# Mutational analysis of a nanobody designed against an SRPBCC family protein

The starting design is a 114-residue nanobody (VHH) that sits across strands and adjoining loops of an SRPBCC family protein from a Bacteroidota bacterium. All structures and effects on binding are a prediction model's estimates, plausible but unmeasured.

Target sequence: MRNLAEETILLPISIKKVYSLLSNLKNYKKLLKKHTKEWKFDGDVCSFIYDGSTFTQLKMYENKLNEKIVVGTFGNNSVDFDMELLFFDLGKEGTNFKMIIKADMNPIMASMASSAMEELQKHFIQGLKKELGLPSEEEKK

Starting design: QVQLVESGGGLVQAEGSLRLSCLVSGDVPRIYRMGWYRQAPGKQREFVARIDNFDDTDYADSVRGRFTISKDNSKKTLYLQMGSLQPEDTAVYYCRLRSSDSYWGQGTQVTVSS

Residues are numbered sequentially along each chain, without an antibody numbering scheme. In the binder's CDR1, Tyr32 rests on target Tyr61, Glu62 and Val70. Binder Arg33 and, from CDR3, Arg98 form salt bridges with target Asp80 and Asp82. CDR2 surrounds target Lys59 with Asp52, Phe54 and Asp56, while CDR3 extends to target Met1, Lys102 and Asp104. This design is the first reference, and any mutant that surpasses the reference replaces it.

## 1. R30L and D56G

Together, R30L and D56G are predicted to impair binding. In CDR1, Leu30 lies against target Glu62 as the arginine did. In CDR2, Gly56 gives up the aspartate's salt bridge to target Lys59, a plausible cause, although neither mutation is tested alone.

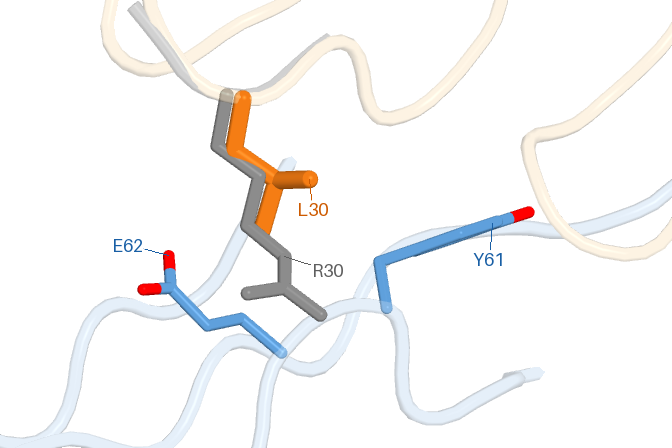
R30L beside target Tyr61 and Glu62, with the old side chain gray, the new one orange and target residues blue. Throughout, dashed lines are the polar contacts of just the one model drawn; the discussion ignores those that don't recur across predictions.

## 2. D56E

D56E comes out behind in the prediction. The longer glutamate keeps the salt bridge to target Lys59 and escapes the like charge of target Asp44, while binder Asp101 gains packing against target Met1. These apparently favorable contacts do not explain the result.

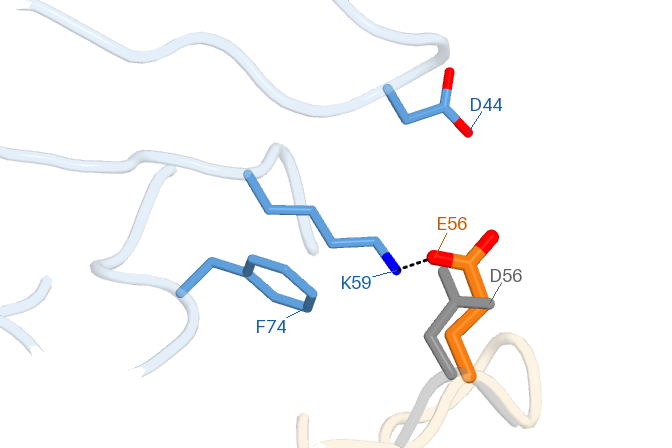
D56E with target Asp44, Lys59 and Phe74.

## 3. R30Y, D56R and S99Y

The combination of R30Y, D56R and S99Y is expected to hurt greatly. The mutant cannot be placed reliably on the target, so its contacts are unknown. Arg56 would bring a positive charge toward target Lys59, formerly a salt-bridge partner. The bulky tyrosines, near target Glu62 and Asp82 respectively, may also contribute.

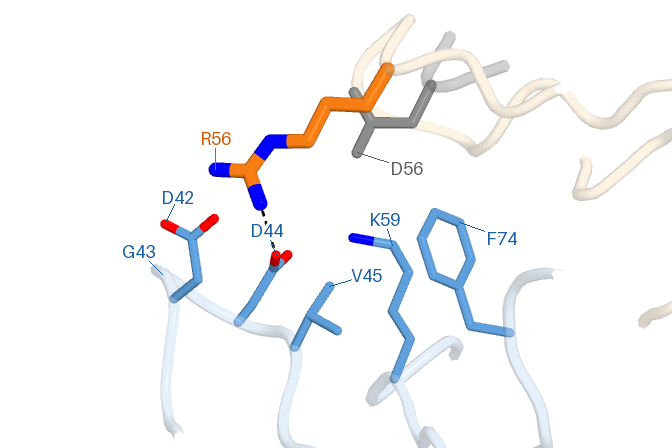
D56R among target Asp42, Asp44, Lys59 and Phe74.

## 4. F54N and S100D

With F54N and S100D, the mutant comes out behind in the prediction. Asn54 loses the phenylalanine's packing against target Lys59 and only grazes target Asp44. In CDR3, Asp100 keeps the backbone hydrogen bond to target Lys102 and adds a salt bridge to target Lys68, but approaches the target's acidic Glu62 and Glu84. Either lost packing or repulsion could outweigh the new bridge.

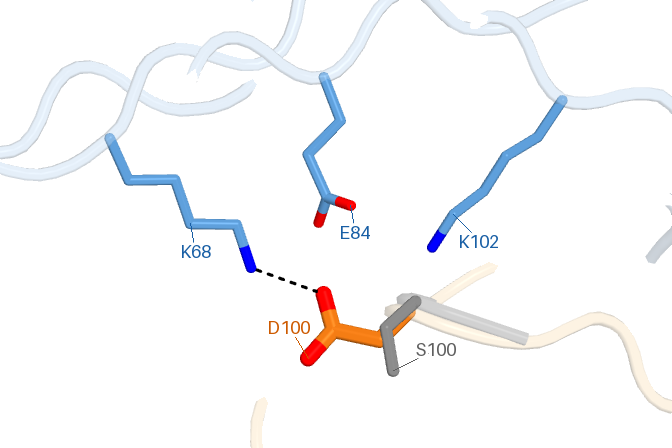
S100D with target Lys68, Glu84 and Lys102.

## 5. R33P and F54I

R33P with F54I is predicted to impair binding severely, and no dependable arrangement of the complex emerges. Proline cannot reproduce the salt bridges from Arg33 to target Asp80 and Asp82, and it constrains the backbone. Isoleucine also removes the ring lying against target Lys59, so the cost may be shared.

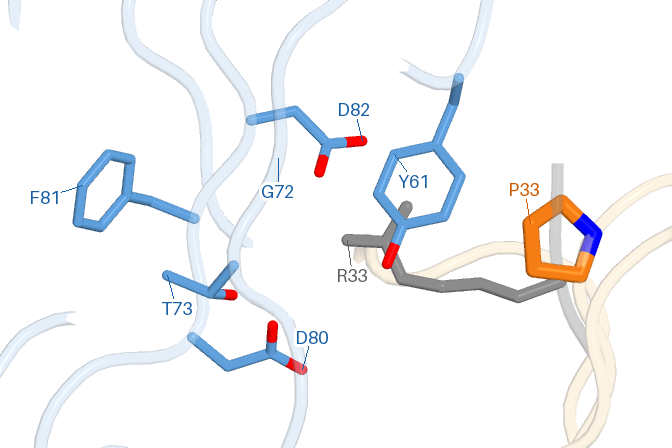
R33P, superimposed on the reference pose, with target Tyr61, Asp80 and Asp82.

## 6. Y32K, D52N and F54S

The mutant carrying Y32K, D52N and F54S comes out far behind in the prediction. Its position is uncertain, but the old contacts suggest why it suffers. It loses the aromatic rings that lie against target Tyr61, Val70 and Lys59, together with the charge through which binder Asp52 pairs with that lysine.

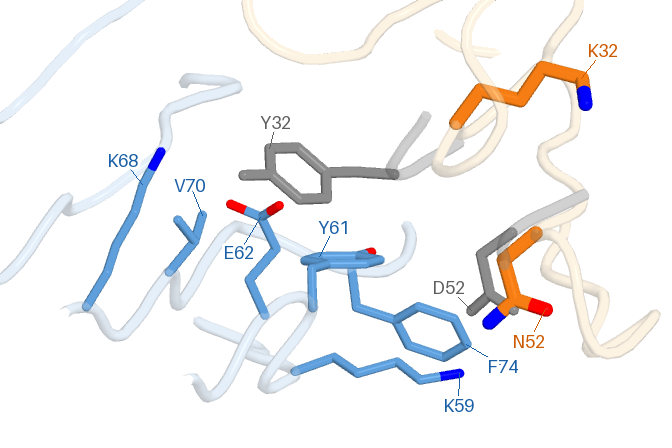
Y32K and D52N with target Lys59, Tyr61, Glu62 and Val70.

## 7. R33E

R33E alone is expected to hurt badly, and the binder has no reliable placement. Arg33 lies against target Tyr61 and pairs with target Asp80 and Asp82. Reversing its charge probably turns attraction to this acidic patch into repulsion.

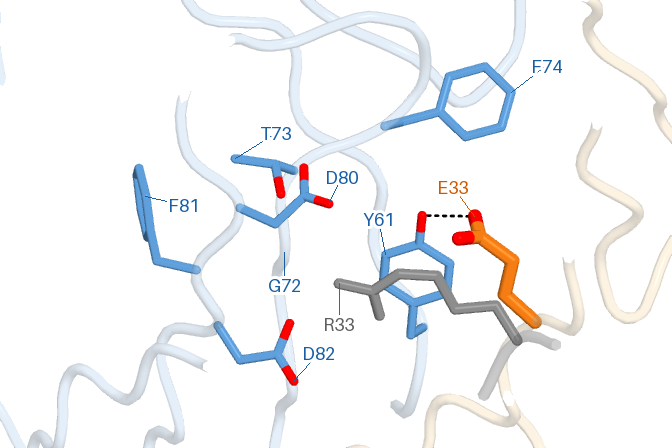
R33E with target Tyr61, Phe74, Asp80 and Asp82.

## 8. R33I

R33I is predicted to impair binding sharply, again leaving the complex poorly defined. Isoleucine is uncharged and would not repel target Asp80 or Asp82. Losing the arginine's reach and salt bridges therefore appears costly in itself.

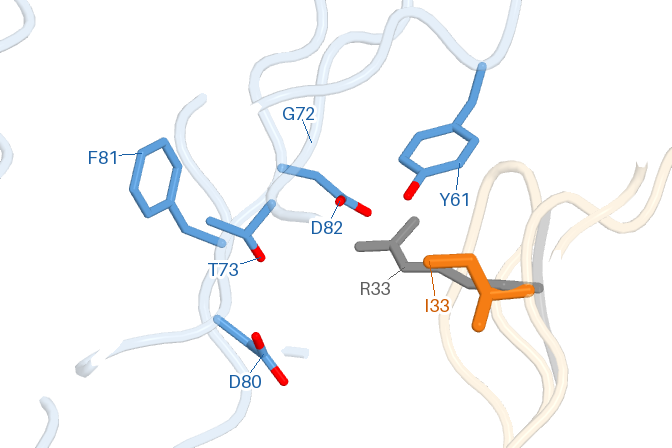
R33I near target Tyr61, Asp80 and Asp82.

## 9. Y32L, N53D and R98H

Combining Y32L, N53D and R98H puts the mutant far behind in the prediction, without a trustworthy geometry. Leucine lacks the tyrosine's ring and its capacity to hydrogen-bond to target Glu62. Asp53 puts a charge where asparagine bonded to the backbone of target Tyr61. Histidine, shorter and mostly neutral, probably substitutes poorly for Arg98 at target Asp80 and Asp82. These effects cannot be separated.

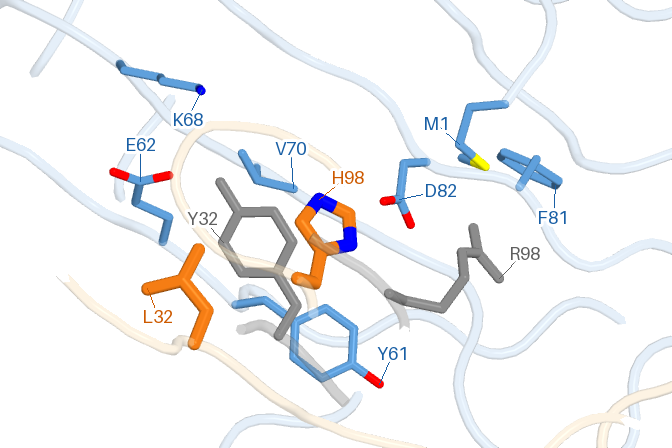
Y32L and R98H with target Met1, Tyr61, Glu62, Val70 and Asp82.

## 10. R30L, D58N and S100D

Together, R30L, D58N and S100D are predicted to improve binding. Leu30 maintains contact with target Glu62, and in CDR2 the neutral Asn58 touches target Phe74 as well as Gly75. Asp100 again bridges to target Lys68 despite the nearby glutamates, and binder Asp101 gains packing against target Met1.

R30L and S100D each appeared earlier in a losing mutant, which makes D58N a tempting explanation, but their partners differed and no mutant isolates it. All three mutations pass into the new reference.

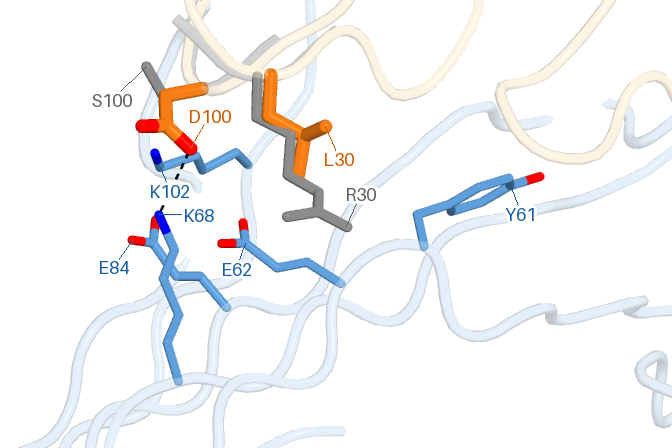
S100D and R30L with target Tyr61, Glu62, Lys68, Glu84 and Lys102.

## 11. D56T and R96N

D56T with R96N comes out ahead in the prediction. Thr56 replaces the salt bridge to target Lys59 with a hydrogen bond and stays against target Phe74. In CDR3, Asn96 gives up salt bridges to target Asp80 and Asp104, retaining only a marginal contact with the latter. The contacts do not account for the gain, but they suggest that some salt bridges here are dispensable. Both mutations are carried forward.

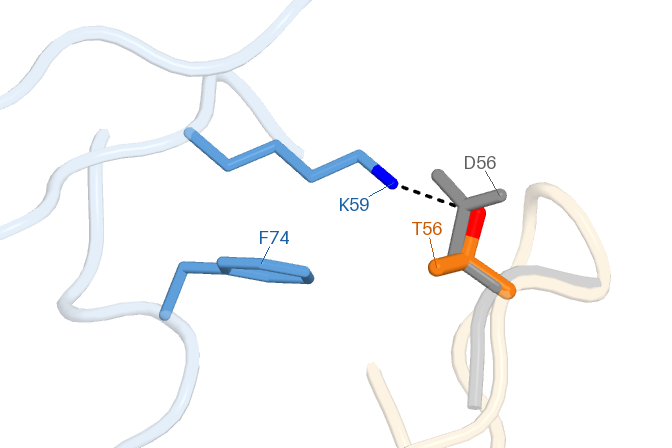
D56T with target Lys59 and Phe74.

## 12. Y32F and R33Y

Y32F and R33Y are jointly expected to hurt greatly, and the mutant's orientation is unresolved. Phe32 keeps a ring but lacks a hydroxyl to offer target Glu62, while Tyr33 has no charge for target Asp80 and Asp82. The earlier single mutations of Arg33 suggest that its loss could suffice, leaving the effect of Y32F unknown.

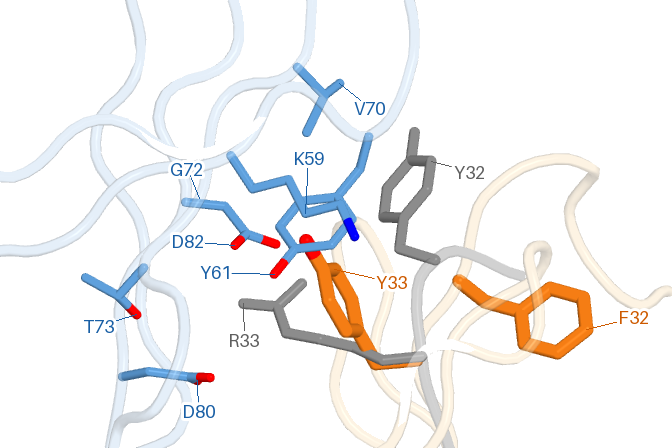
Y32F and R33Y, overlaid on the reference pose, with target Tyr61, Val70, Asp80 and Asp82.

## 13. R98D and D100E

The CDR3 pair R98D and D100E is predicted to impair binding severely, with no credible placement on the target. Arg98 touches target Met1 and bridges to target Asp80 and Asp82, where an aspartate would probably be repelled. Glu100 conserves the charge that pairs with target Lys68, though its added length may also matter.

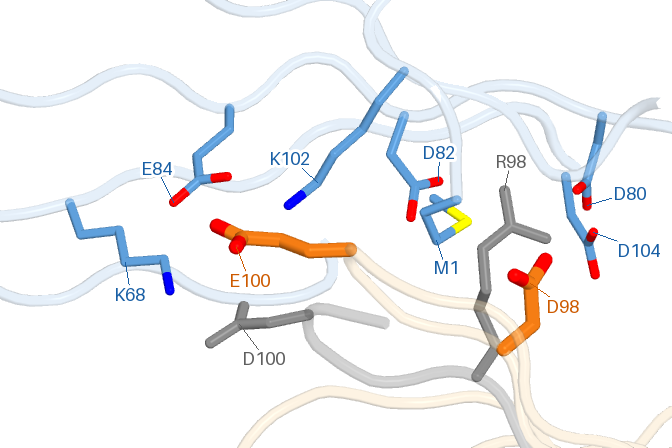
R98D and D100E, superimposed on the reference pose, with target Met1, Lys68, Asp80 and Asp82.

## 14. F54L

On its own, F54L comes out far behind in the prediction. Leucine lies against target Lys59 as phenylalanine did, while neighboring binder Asp52 shifts its packing from target Tyr61 to Lys59. The branched side chain may reseat CDR2, but so small a change in contacts hardly explains the size of the loss.

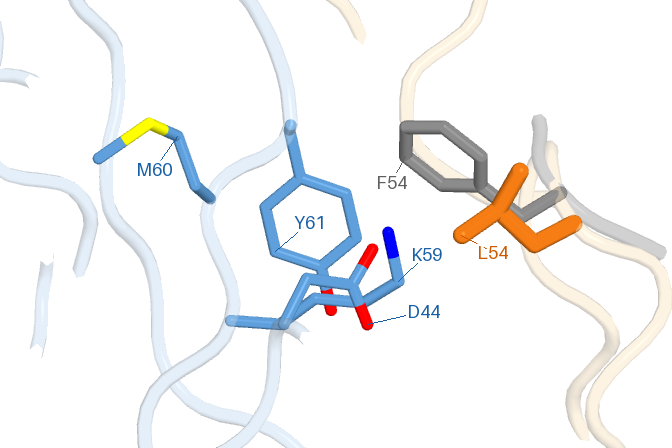
F54L with target Asp44, Lys59, Met60 and Tyr61.

## 15. F54Q

On its own, F54Q is expected to help. Glutamine preserves the packing against target Lys59 and adds a hydrogen bond to the backbone of target Met60. Its advantage plausibly lies in combining reach with a polar tip: phenylalanine and leucine side chains cannot form this bond, and the shorter asparagine of mutant 4 made neither contact. F54Q joins the reference.

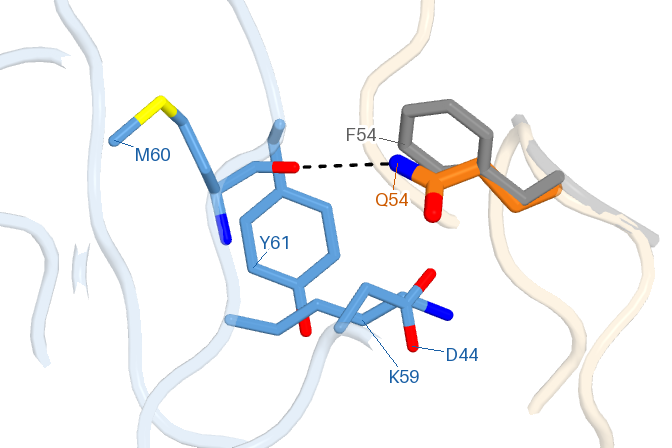
F54Q with target Asp44, Lys59, Met60 and Tyr61.

## 16. S99D and D101E

S99D with D101E, both in CDR3, is predicted to impair binding greatly. Position 99 remains at the fringe of target Asp82, whereas Glu101 loses the aspartate's packing against target Met1 and its hydrogen bond to that residue's backbone. CDR1 also shifts, and Tyr32 loses its contact with target Tyr61 and its hydrogen bond to target Glu62. New contacts, including a salt bridge from binder Arg50 to target Asp80, apparently fail to compensate. Neither mutation can be blamed individually.

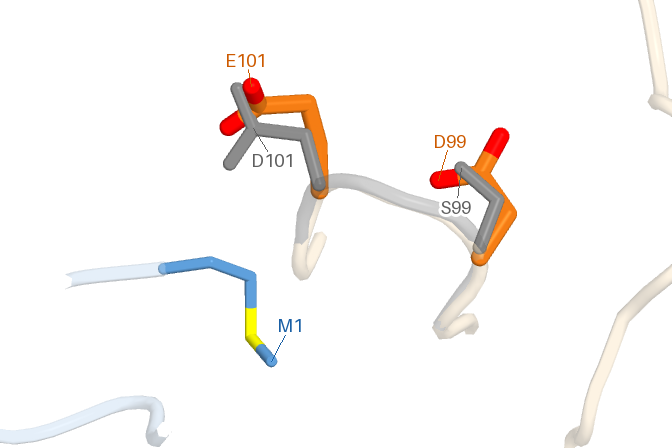
D101E and S99D with target Met1.

## 17. R33L

R33L comes out far behind in the prediction. Leucine contacts target Tyr61 and Phe74 but cannot bridge to target Asp80 and Asp82. Binder Arg50 now pairs with that Asp80, yet CDR2 loses contacts from Asp52 and Asn53 to target Tyr61 and from Gln54 to target Lys59. In keeping with the other substitutions here, hydrophobic contact seems unable to replace the arginine's charge.

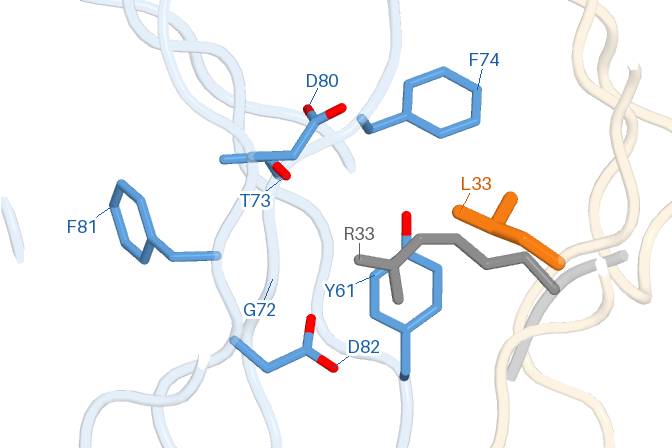
R33L with target Tyr61, Phe74, Asp80 and Asp82.

## The final design and the target's preferences

The best design is mutant 15, which carries R30L, F54Q, D56T, D58N, R96N and S100D. It comes out far ahead of the starting design in the prediction, and its interface is modelled with confidence.

Final design: QVQLVESGGGLVQAEGSLRLSCLVSGDVPLIYRMGWYRQAPGKQREFVARIDNQDTTNYADSVRGRFTISKDNSKKTLYLQMGSLQPEDTAVYYCNLRSDDSYWGQGTQVTVSS

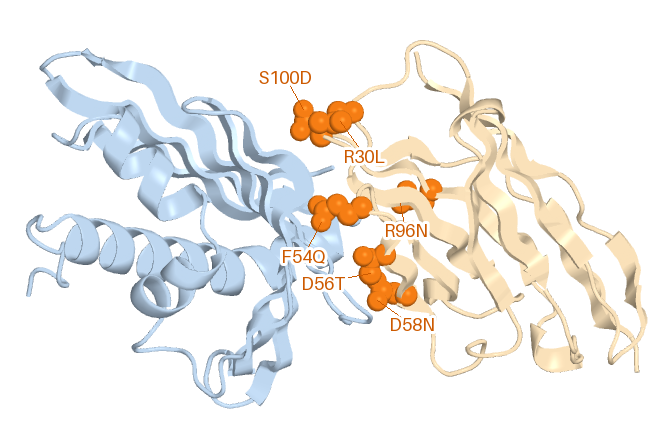
The final complex, with the target pale blue, the binder pale orange and side chains that differ from the start as orange spheres.

The predictions favor arginines at binder positions 33 and 98, facing target Asp80 and Asp82. The evidence is strongest for Arg33, where every replacement tested alone is expected to hurt greatly. Arg98, Tyr32 against target Tyr61, Glu62 and Val70, Asp52 at target Lys59, and Asp101 at target Met1 also appear worth keeping, although each changes only in combination.

In CDR2, the predictions favor glutamine at 54, which both lies along target Lys59 and reaches the adjacent backbone. Neutral polar residues at 56, 58 and 96, leucine at 30, and aspartate at 100 facing target Lys68 are supported only as parts of combined changes. The predictions argue against acidic or hydrophobic residues in place of Arg33, leucine at 54 and glutamate at 56. The last two show that conserving a side chain's general chemistry does not guarantee that predicted binding is conserved.